# Substitutions in a nanobody directed at an abortive infection family protein

A tyrosine near the C-terminus, just beyond a helix, marks the site addressed here. Around it lie leucines, isoleucines and acidic side chains, so the surface offers both hydrophobic and charged contacts. The target is an abortive infection family protein from Lactobacillales, possibly a single domain of it, and the binder is a 114-residue nanobody (VHH). All structures and effects on binding are computed estimates, not measurements.

Target sequence: MEKQIEFIEKSIENSPADAIGKSKELIESCFKYILDELGIKYSNKVTIQELRKLVFIELNIDSKDNLSAQTNNEIKKILSSLNQIVDGINNLRNEKGVGHGKGKKFKELPARYAYLVASSSATLVRFVWDTYEFLYPDNK

Starting nanobody: QVQLVESGGGLVQAEGSLRLSCLVSGDIFDNAQVGWYRQAPGKQREFVARILRRGPPLYADSVRGRFTISKDNSKKTLYLQMGSLQPEDTAVYYCRLITPSGYWGQGTQVTVSS

Numbering runs sequentially along each chain rather than by an antibody scheme. In the starting model, the binder's CDR2 lies along target Ile57, Glu58 and Asp65 and reaches Tyr136, while CDR3 meets target Asn60, Leu135 and Tyr136. Binder Tyr37, Phe47 and Arg50 surround target Asp138. Each round alters the parent, meaning the best design up to that point, and all substitutions are in the binder.

## Round 1: Q33S and P100D

Gln33, in CDR1, hydrogen-bonds to target Glu58 and Asn60 and to the backbone of Ile57 and Glu58. Pro100, in CDR3, rests against target Asn60. The Q33S/P100D variant should bind more tightly than the starting design, and it becomes the parent.

Ser33 hydrogen-bonds to target Tyr136, while Asp100 only grazes the target. Binder Arg54 moves away from the like charge of target Lys53 and forms a salt bridge with Asp65, and binder Gly55 gains a backbone hydrogen bond to target Glu58. Better seating of CDR2 may explain the gain, but this round cannot apportion it between the substitutions.

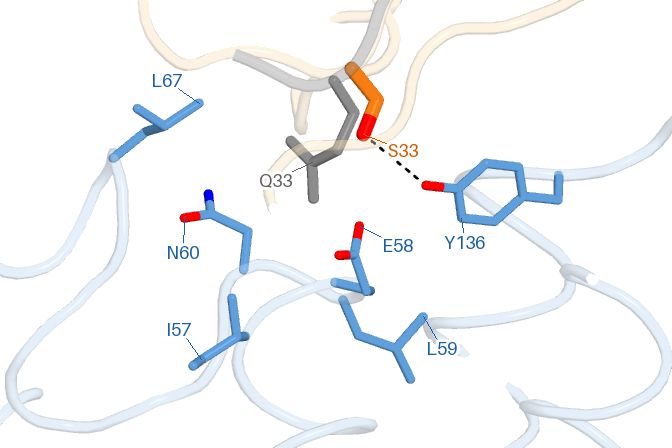
Q33S near target Glu58, Asn60 and Tyr136, with the old side chain in gray, the new one in orange and target residues in blue. In every panel, a dashed line is a polar contact in that particular model; the discussion ignores those that don't recur across predictions.

## Round 2: R53T

Arg53, in CDR2, forms a salt bridge with target Asp65, hydrogen-bonds to the backbone of Ile57 and Asp65, and touches Leu67. The prediction for R53T is a sharp reduction in binding, so the parent is kept.

The variant cannot be placed reliably on the target. Threonine is short and uncharged, and presumably replaces neither the ion pair nor the arginine's reach to backbone carbonyls.

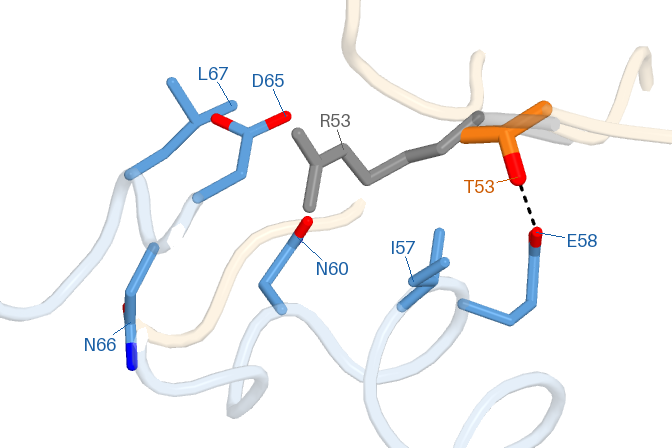
R53T near target Ile57, Glu58, Asp65 and Leu67.

## Round 3: I98V

Ile98, in CDR3, lies against target Leu135 and Tyr136. The computed effect of I98V is strongly favorable, and the variant, which also carries Q33S and P100D, becomes the parent.

Val98 keeps the same partners with one carbon fewer. Binder Tyr37 gains contact with target Pro137 and a hydrogen bond to Asp138, and the backbone of binder Thr99 now bonds to target Asn60. In this model, binder Asp100 also engages the target loop from Leu67 to Ala69. The smaller side chain probably lets CDR3 settle closer while preserving the hydrophobic contact.

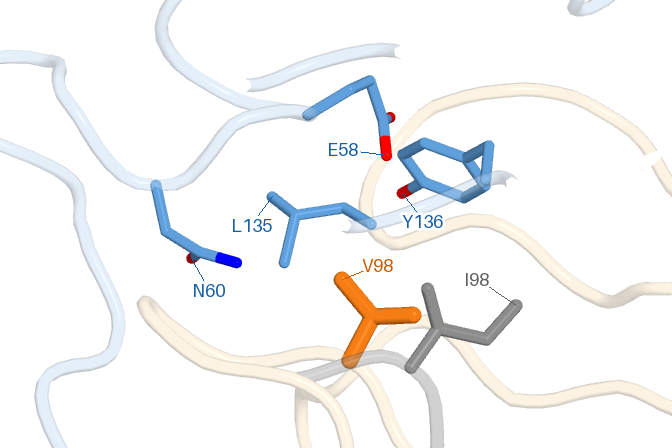
I98V beside target Leu135 and Tyr136.

## Round 4: T99G

Thr99, in CDR3, touches target Leu67 and hydrogen-bonds through its backbone to Asn60. T99G weakens predicted binding and is not retained.

Gly99 preserves the backbone bond, but target Leu67 loses its contacts with binder positions 31, 99 and 100, including its backbone hydrogen bond with Asp100. Removing the side chain likely takes away a surface for the leucine and makes CDR3 more flexible.

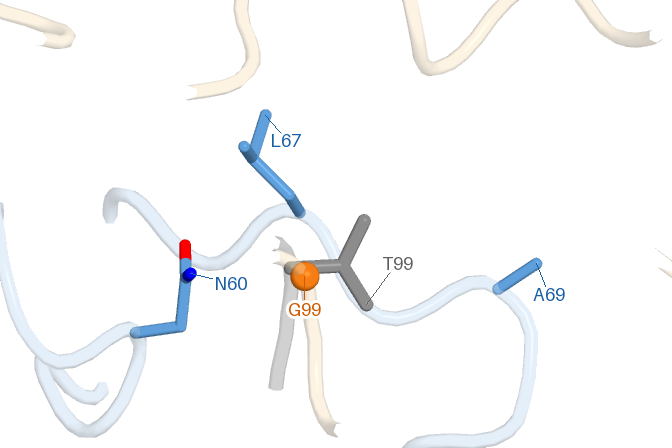
T99G near target Asn60, Leu67 and Ala69.

## Round 5: D100N

Binder Asp100 pairs its backbone with that of target Leu67, and hydrogen-bonds to Ser68 and the Ala69 backbone. With D100N introduced, the modelled affinity falls steeply, and the parent stands.

No dependable binding mode emerges. Asparagine has nearly the same shape as aspartate but loses the charge and exchanges an acceptor oxygen for a donor group. The target loop therefore seems to favor a carboxylate.

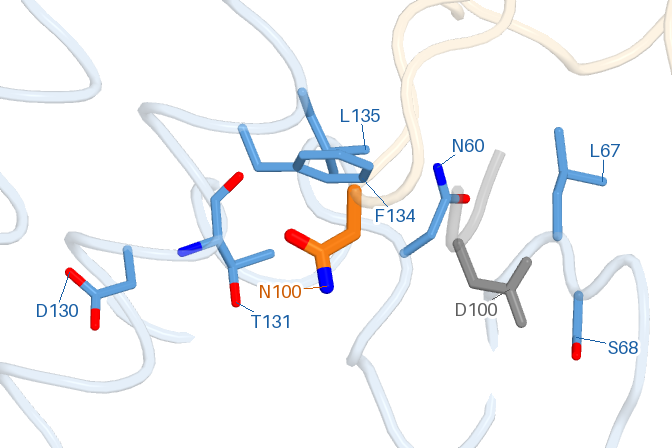
D100N near target Asn60, Leu67 and Ser68, with the variant superposed on the parent's pose.

## Round 6: L52H and D100E

Leu52, in CDR2, sits among target Leu38, Ile40, Glu58 and Tyr136, while binder Asp100 holds the target's Leu67 loop. The L52H/D100E variant should bind far less tightly than the parent and is set aside.

Its position on the target is uncertain. Histidine brings a polar ring to a largely hydrophobic patch, and glutamate may carry its carboxylate past the loop's donors. Either or both could be responsible.

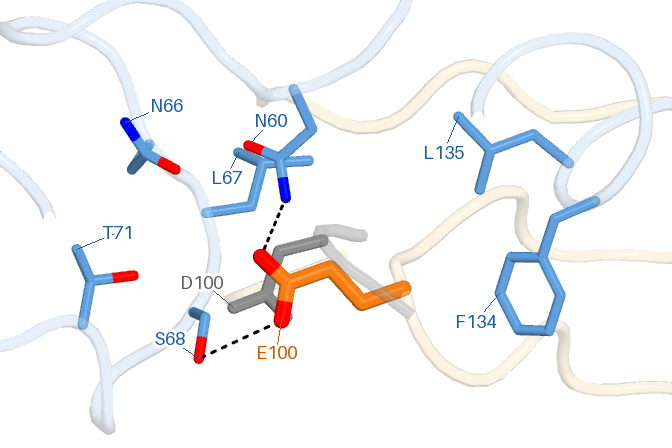
D100E near target Asn60, Leu67 and Ser68.

## Round 7: S33G

Binder Ser33 rests against target Tyr136 and hydrogen-bonds to it. For S33G, the prediction is much reduced binding, and serine stays.

Gly33 makes no persistent contact. Binder Asn31 also leaves target Leu67, and the backbone bonds from CDR3 to target Asn60 and Leu67 disappear. The serine's hold on the tyrosine may help keep both binder loops in register.

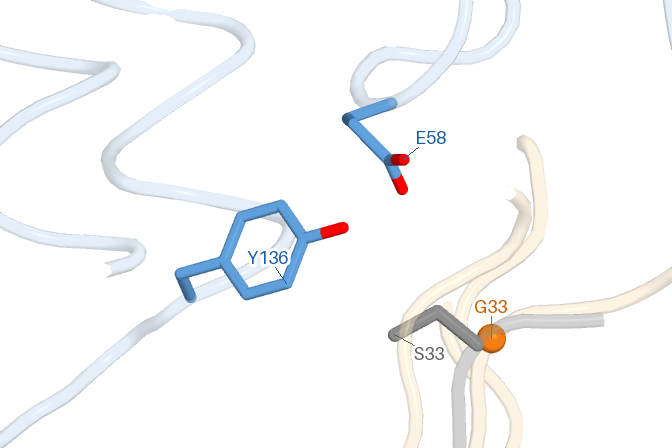
S33G near target Glu58 and Tyr136.

## Round 8: L52F and G102F

Binder Leu52 occupies the patch beside target Tyr136, whereas Gly102, in CDR3, only skims target Phe134 and Leu135. The expected effect of L52F with G102F is strongly detrimental, so neither is kept.

Phe102 does lie against target Phe134 and Leu135, and binder Arg45 gains a salt bridge with target Asp138. However, Phe52 reaches target Leu38, Ile40 and Glu58 without Tyr136, and binder Ser33 turns from that tyrosine to Glu58. The added bulk may dislodge the binder from Tyr136, although neither ring can be singled out.

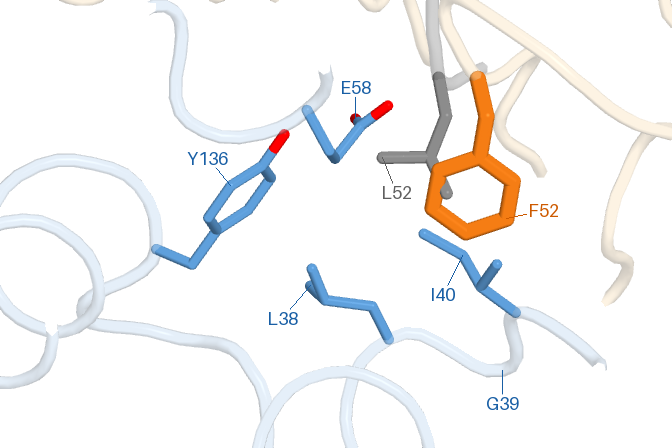
L52F near target Leu38, Ile40, Glu58 and Tyr136.

## Round 9: L52I

Binder Leu52 contacts target Leu38, Ile40, Glu58 and Tyr136. L52I leaves predicted binding about as it is, and the parent is unchanged.

Ile52 retains only target Ile40 and Glu58. Binder Gly55 loses its bond to target Glu58, while binder Arg45 gains a backbone bond to target Asn139. The position appears to tolerate a differently branched aliphatic residue of equal size, even with some rearrangement.

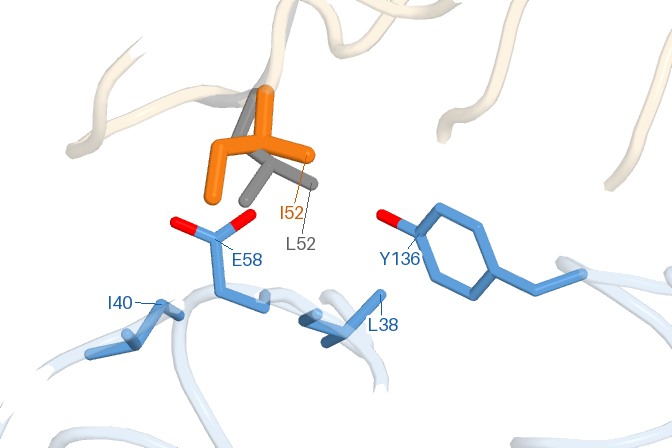
L52I near target Leu38, Ile40, Glu58 and Tyr136.

## Round 10: D100P

This substitution restores the starting residue in place of Asp100, which bonds to the target from Leu67 to Ala69. With D100P introduced, the computed affinity drops markedly, and aspartate is retained.

The binder shifts, placing Pro100 against target Leu54. Binder Ser33 no longer rests against target Tyr136, and binder Tyr37 loses its bond to target Asp138. Proline has neither a carboxylate nor a backbone NH, which plausibly prevents it from gripping the loop. Tested in isolation, Asp100 thus contributes to the present parent.

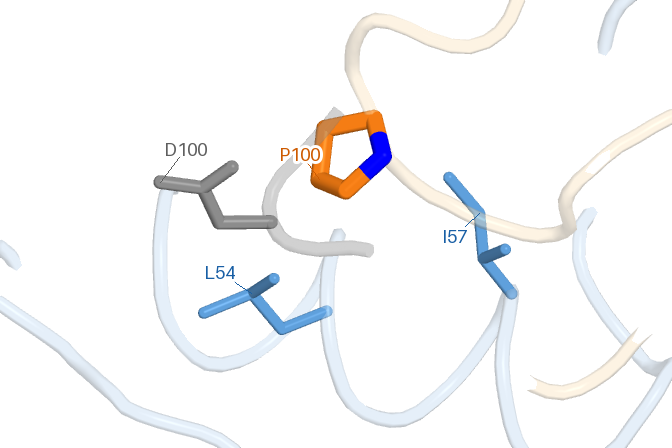
D100P near target Leu54 and Ile57, with the parent binder superposed on the new pose.

## Round 11: L52Y

Binder Leu52 fills the space between target Leu38, Ile40, Glu58 and Tyr136. The L52Y variant should bind much more weakly than the parent, which is kept.

The modelling yields no trustworthy complex. Since isoleucine is tolerated and the histidine and phenylalanine variants also fare poorly, the space probably suits a compact aliphatic group better than a ring. Only tyrosine tests that idea without a second substitution.

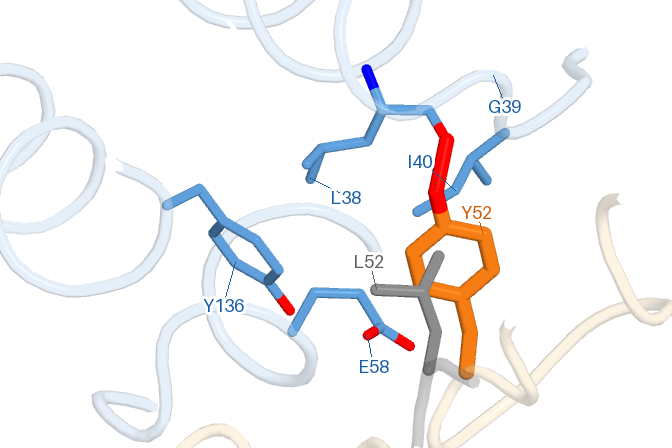
L52Y near target Leu38, Ile40, Glu58 and Tyr136.

## Round 12: R53T

R53T is now applied to the Val98 parent, in which binder Arg53 hydrogen-bonds to target Asn60 in addition to its salt bridge with Asp65 and its backbone bonds. The prediction is a large loss of binding, and arginine remains.

As in round 2, the placement is unreliable. The improved CDR3 contacts apparently cannot compensate for removing this long, positively charged side chain.

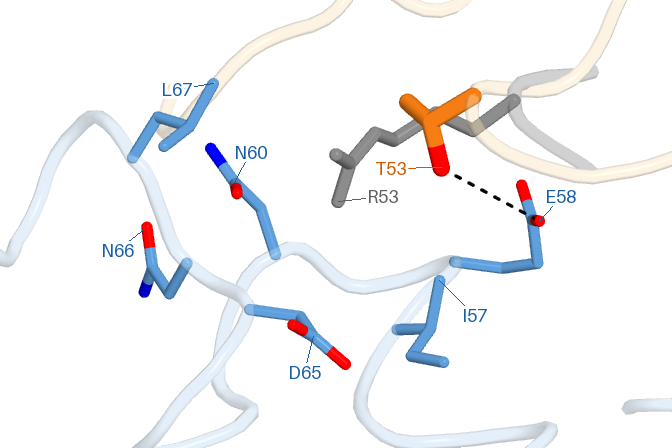
R53T near target Ile57, Asn60, Asp65 and Leu67.

## Round 13: D100S

Binder Asp100 lies against target Leu67 and Ser68, hydrogen-bonding to both and to Ala69. The modelled effect of D100S is highly unfavorable, and it is not carried forward.

The variant has no well-defined pose. Serine can accept hydrogen bonds but is shorter and neutral. Together with asparagine and proline, it suggests that this position needs aspartate's charge as well as its geometry.

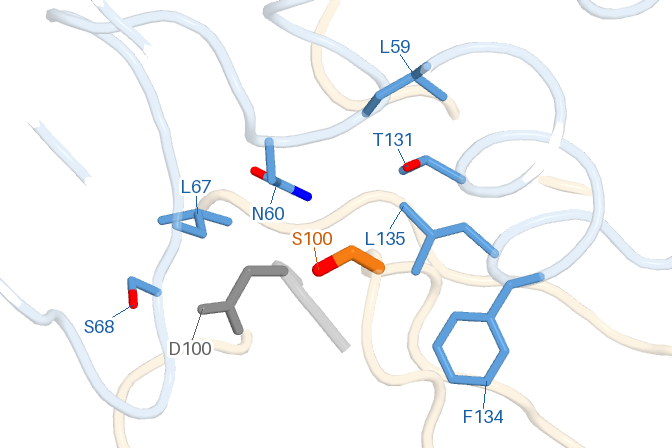
D100S near target Asn60, Leu67 and Ser68, with the variant superposed on the parent's pose.

## Round 14: V98F and T99Y

Binder Val98 touches target Leu135 and Tyr136, and binder Thr99 meets target Asn60 and Leu67. V98F with T99Y greatly weakens predicted binding, leaving the parent in place.

No convincing arrangement is found. Adjacent aromatic rings may overcrowd a stretch of CDR3 that lies close to the target, though their individual effects are unresolved.

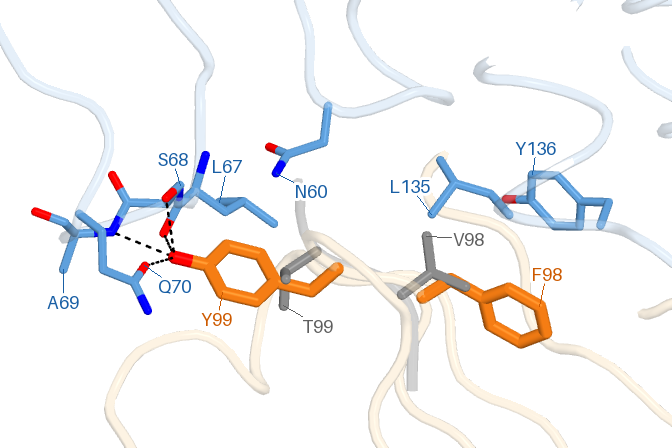
V98F and T99Y near target Asn60, Leu67, Leu135 and Tyr136.

## Round 15: V98L and Y103F

Binder Val98 sits against target Leu135 and Tyr136, while Tyr103, also in CDR3, makes only glancing contact with target Ala69. With V98L and Y103F introduced, the expected affinity falls sharply, and both are dropped.

The complex is again poorly defined. Leucine may restore the bulk that I98V removed, but the loss of the Tyr103 hydroxyl could also matter, and the contacts cannot distinguish the two.

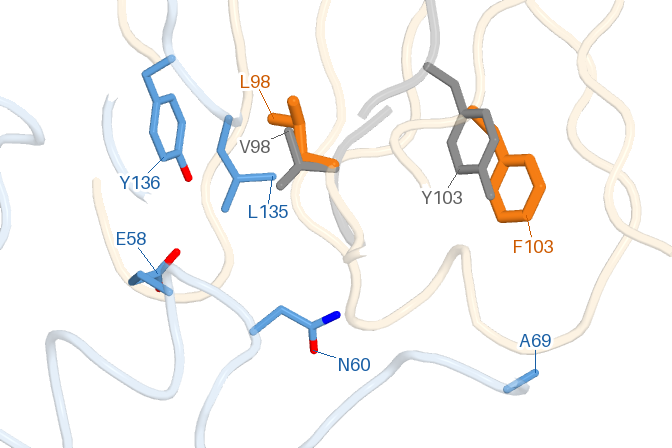
V98L and Y103F near target Ala69, Leu135 and Tyr136.

## Round 16: S33W

Binder Ser33 is hydrogen-bonded to target Tyr136 at close range. The S33W variant should bind far less tightly than the parent and is not adopted.

It cannot be positioned with confidence. An indole is probably too large for this space. Given the glycine result, a small side chain able to hydrogen-bond seems the best fit.

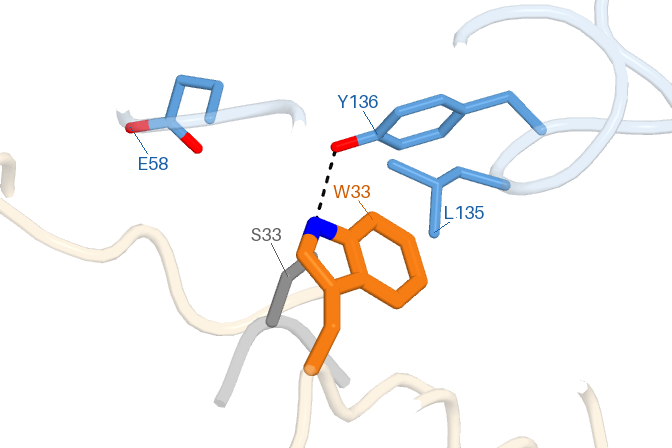
S33W near target Glu58, Leu135 and Tyr136.

## Round 17: R50Y

Arg50, in CDR2, lies along target Tyr136 and forms a salt bridge with Asp138. R50Y is predicted to reduce binding, so arginine is kept.

Tyr50 still touches target Tyr136, but the salt bridge is gone. Binder Tyr37 switches its hydrogen bond from target Asp138 to the Pro137 backbone, and binder Asp100 loses its backbone bond with target Leu67. The ring seems to supply arginine's packing while leaving the target aspartate without a countercharge.

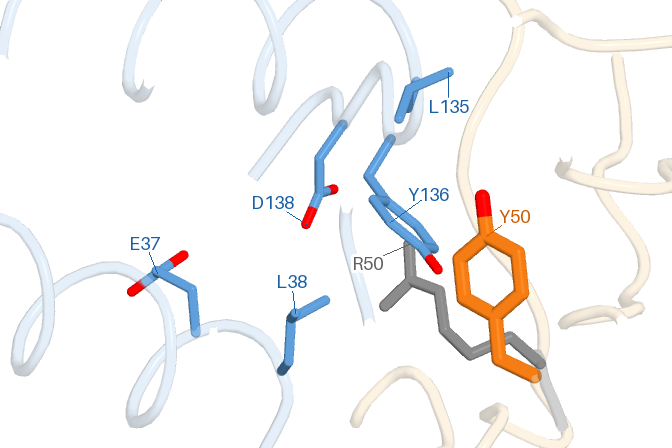
R50Y near target Tyr136 and Asp138.

## Round 18: V98M and T99F

Binder Val98 contacts target Leu135 and Tyr136, and binder Thr99 contacts target Asn60 and Leu67. The computed effect of V98M with T99F is detrimental, and the parent is retained.

Met98 keeps valine's partners, and Phe99 spreads over target Asn60, Leu67 and Ser68. However, the hydrogen bonds from binder Arg53 to target Asn60 and from the binder Asp100 backbone to target Leu67 are lost. Flexible methionine may explain why this pair is less disruptive than that of round 14, but the added bulk still appears to displace polar contacts.

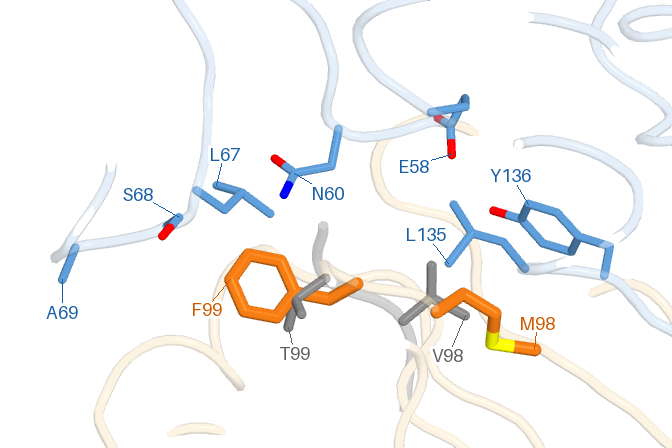
V98M and T99F near target Asn60, Leu67, Leu135 and Tyr136.

## The resulting design

The best design overall is that of round 3, carrying Q33S, I98V and P100D. It is predicted to bind much more tightly than the starting nanobody, although its modelled interface is only moderately certain.

Final nanobody: QVQLVESGGGLVQAEGSLRLSCLVSGDIFDNASVGWYRQAPGKQREFVARILRRGPPLYADSVRGRFTISKDNSKKTLYLQMGSLQPEDTAVYYCRLVTDSGYWGQGTQVTVSS

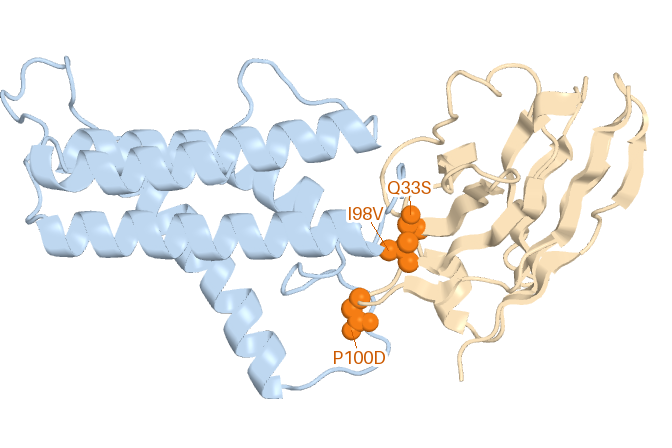
The final complex, with the target in pale blue, the binder in pale orange and the side chains that differ from the start as orange spheres.

## What the predictions favor at this site

Around target Tyr136, the predictions favor compact binder side chains: serine at 33 for a hydrogen bond, valine at 98 against Leu135, and leucine or isoleucine at 52 beside Ile40. Threonine at 99 helps support target Leu67.

Charged binder residues anchor the surrounding loops. Arg50 pairs with target Asp138, assisted by framework Tyr37, and Arg53 pairs with target Asp65, alongside Arg54. Asp100 holds the target loop from Leu67 to Ala69, and none of the replacements tried matches it.

The predictions argue against neutralizing positions 50, 53 or 100, against glycine at 33 or 99, and against bulky rings at 33 or 52. Enlarging 98 and 99 is also disfavored, though the evidence comes mostly from paired substitutions. The site appears to reward a close fit that preserves hydrogen bonds and ion pairs more than it rewards added hydrophobic surface.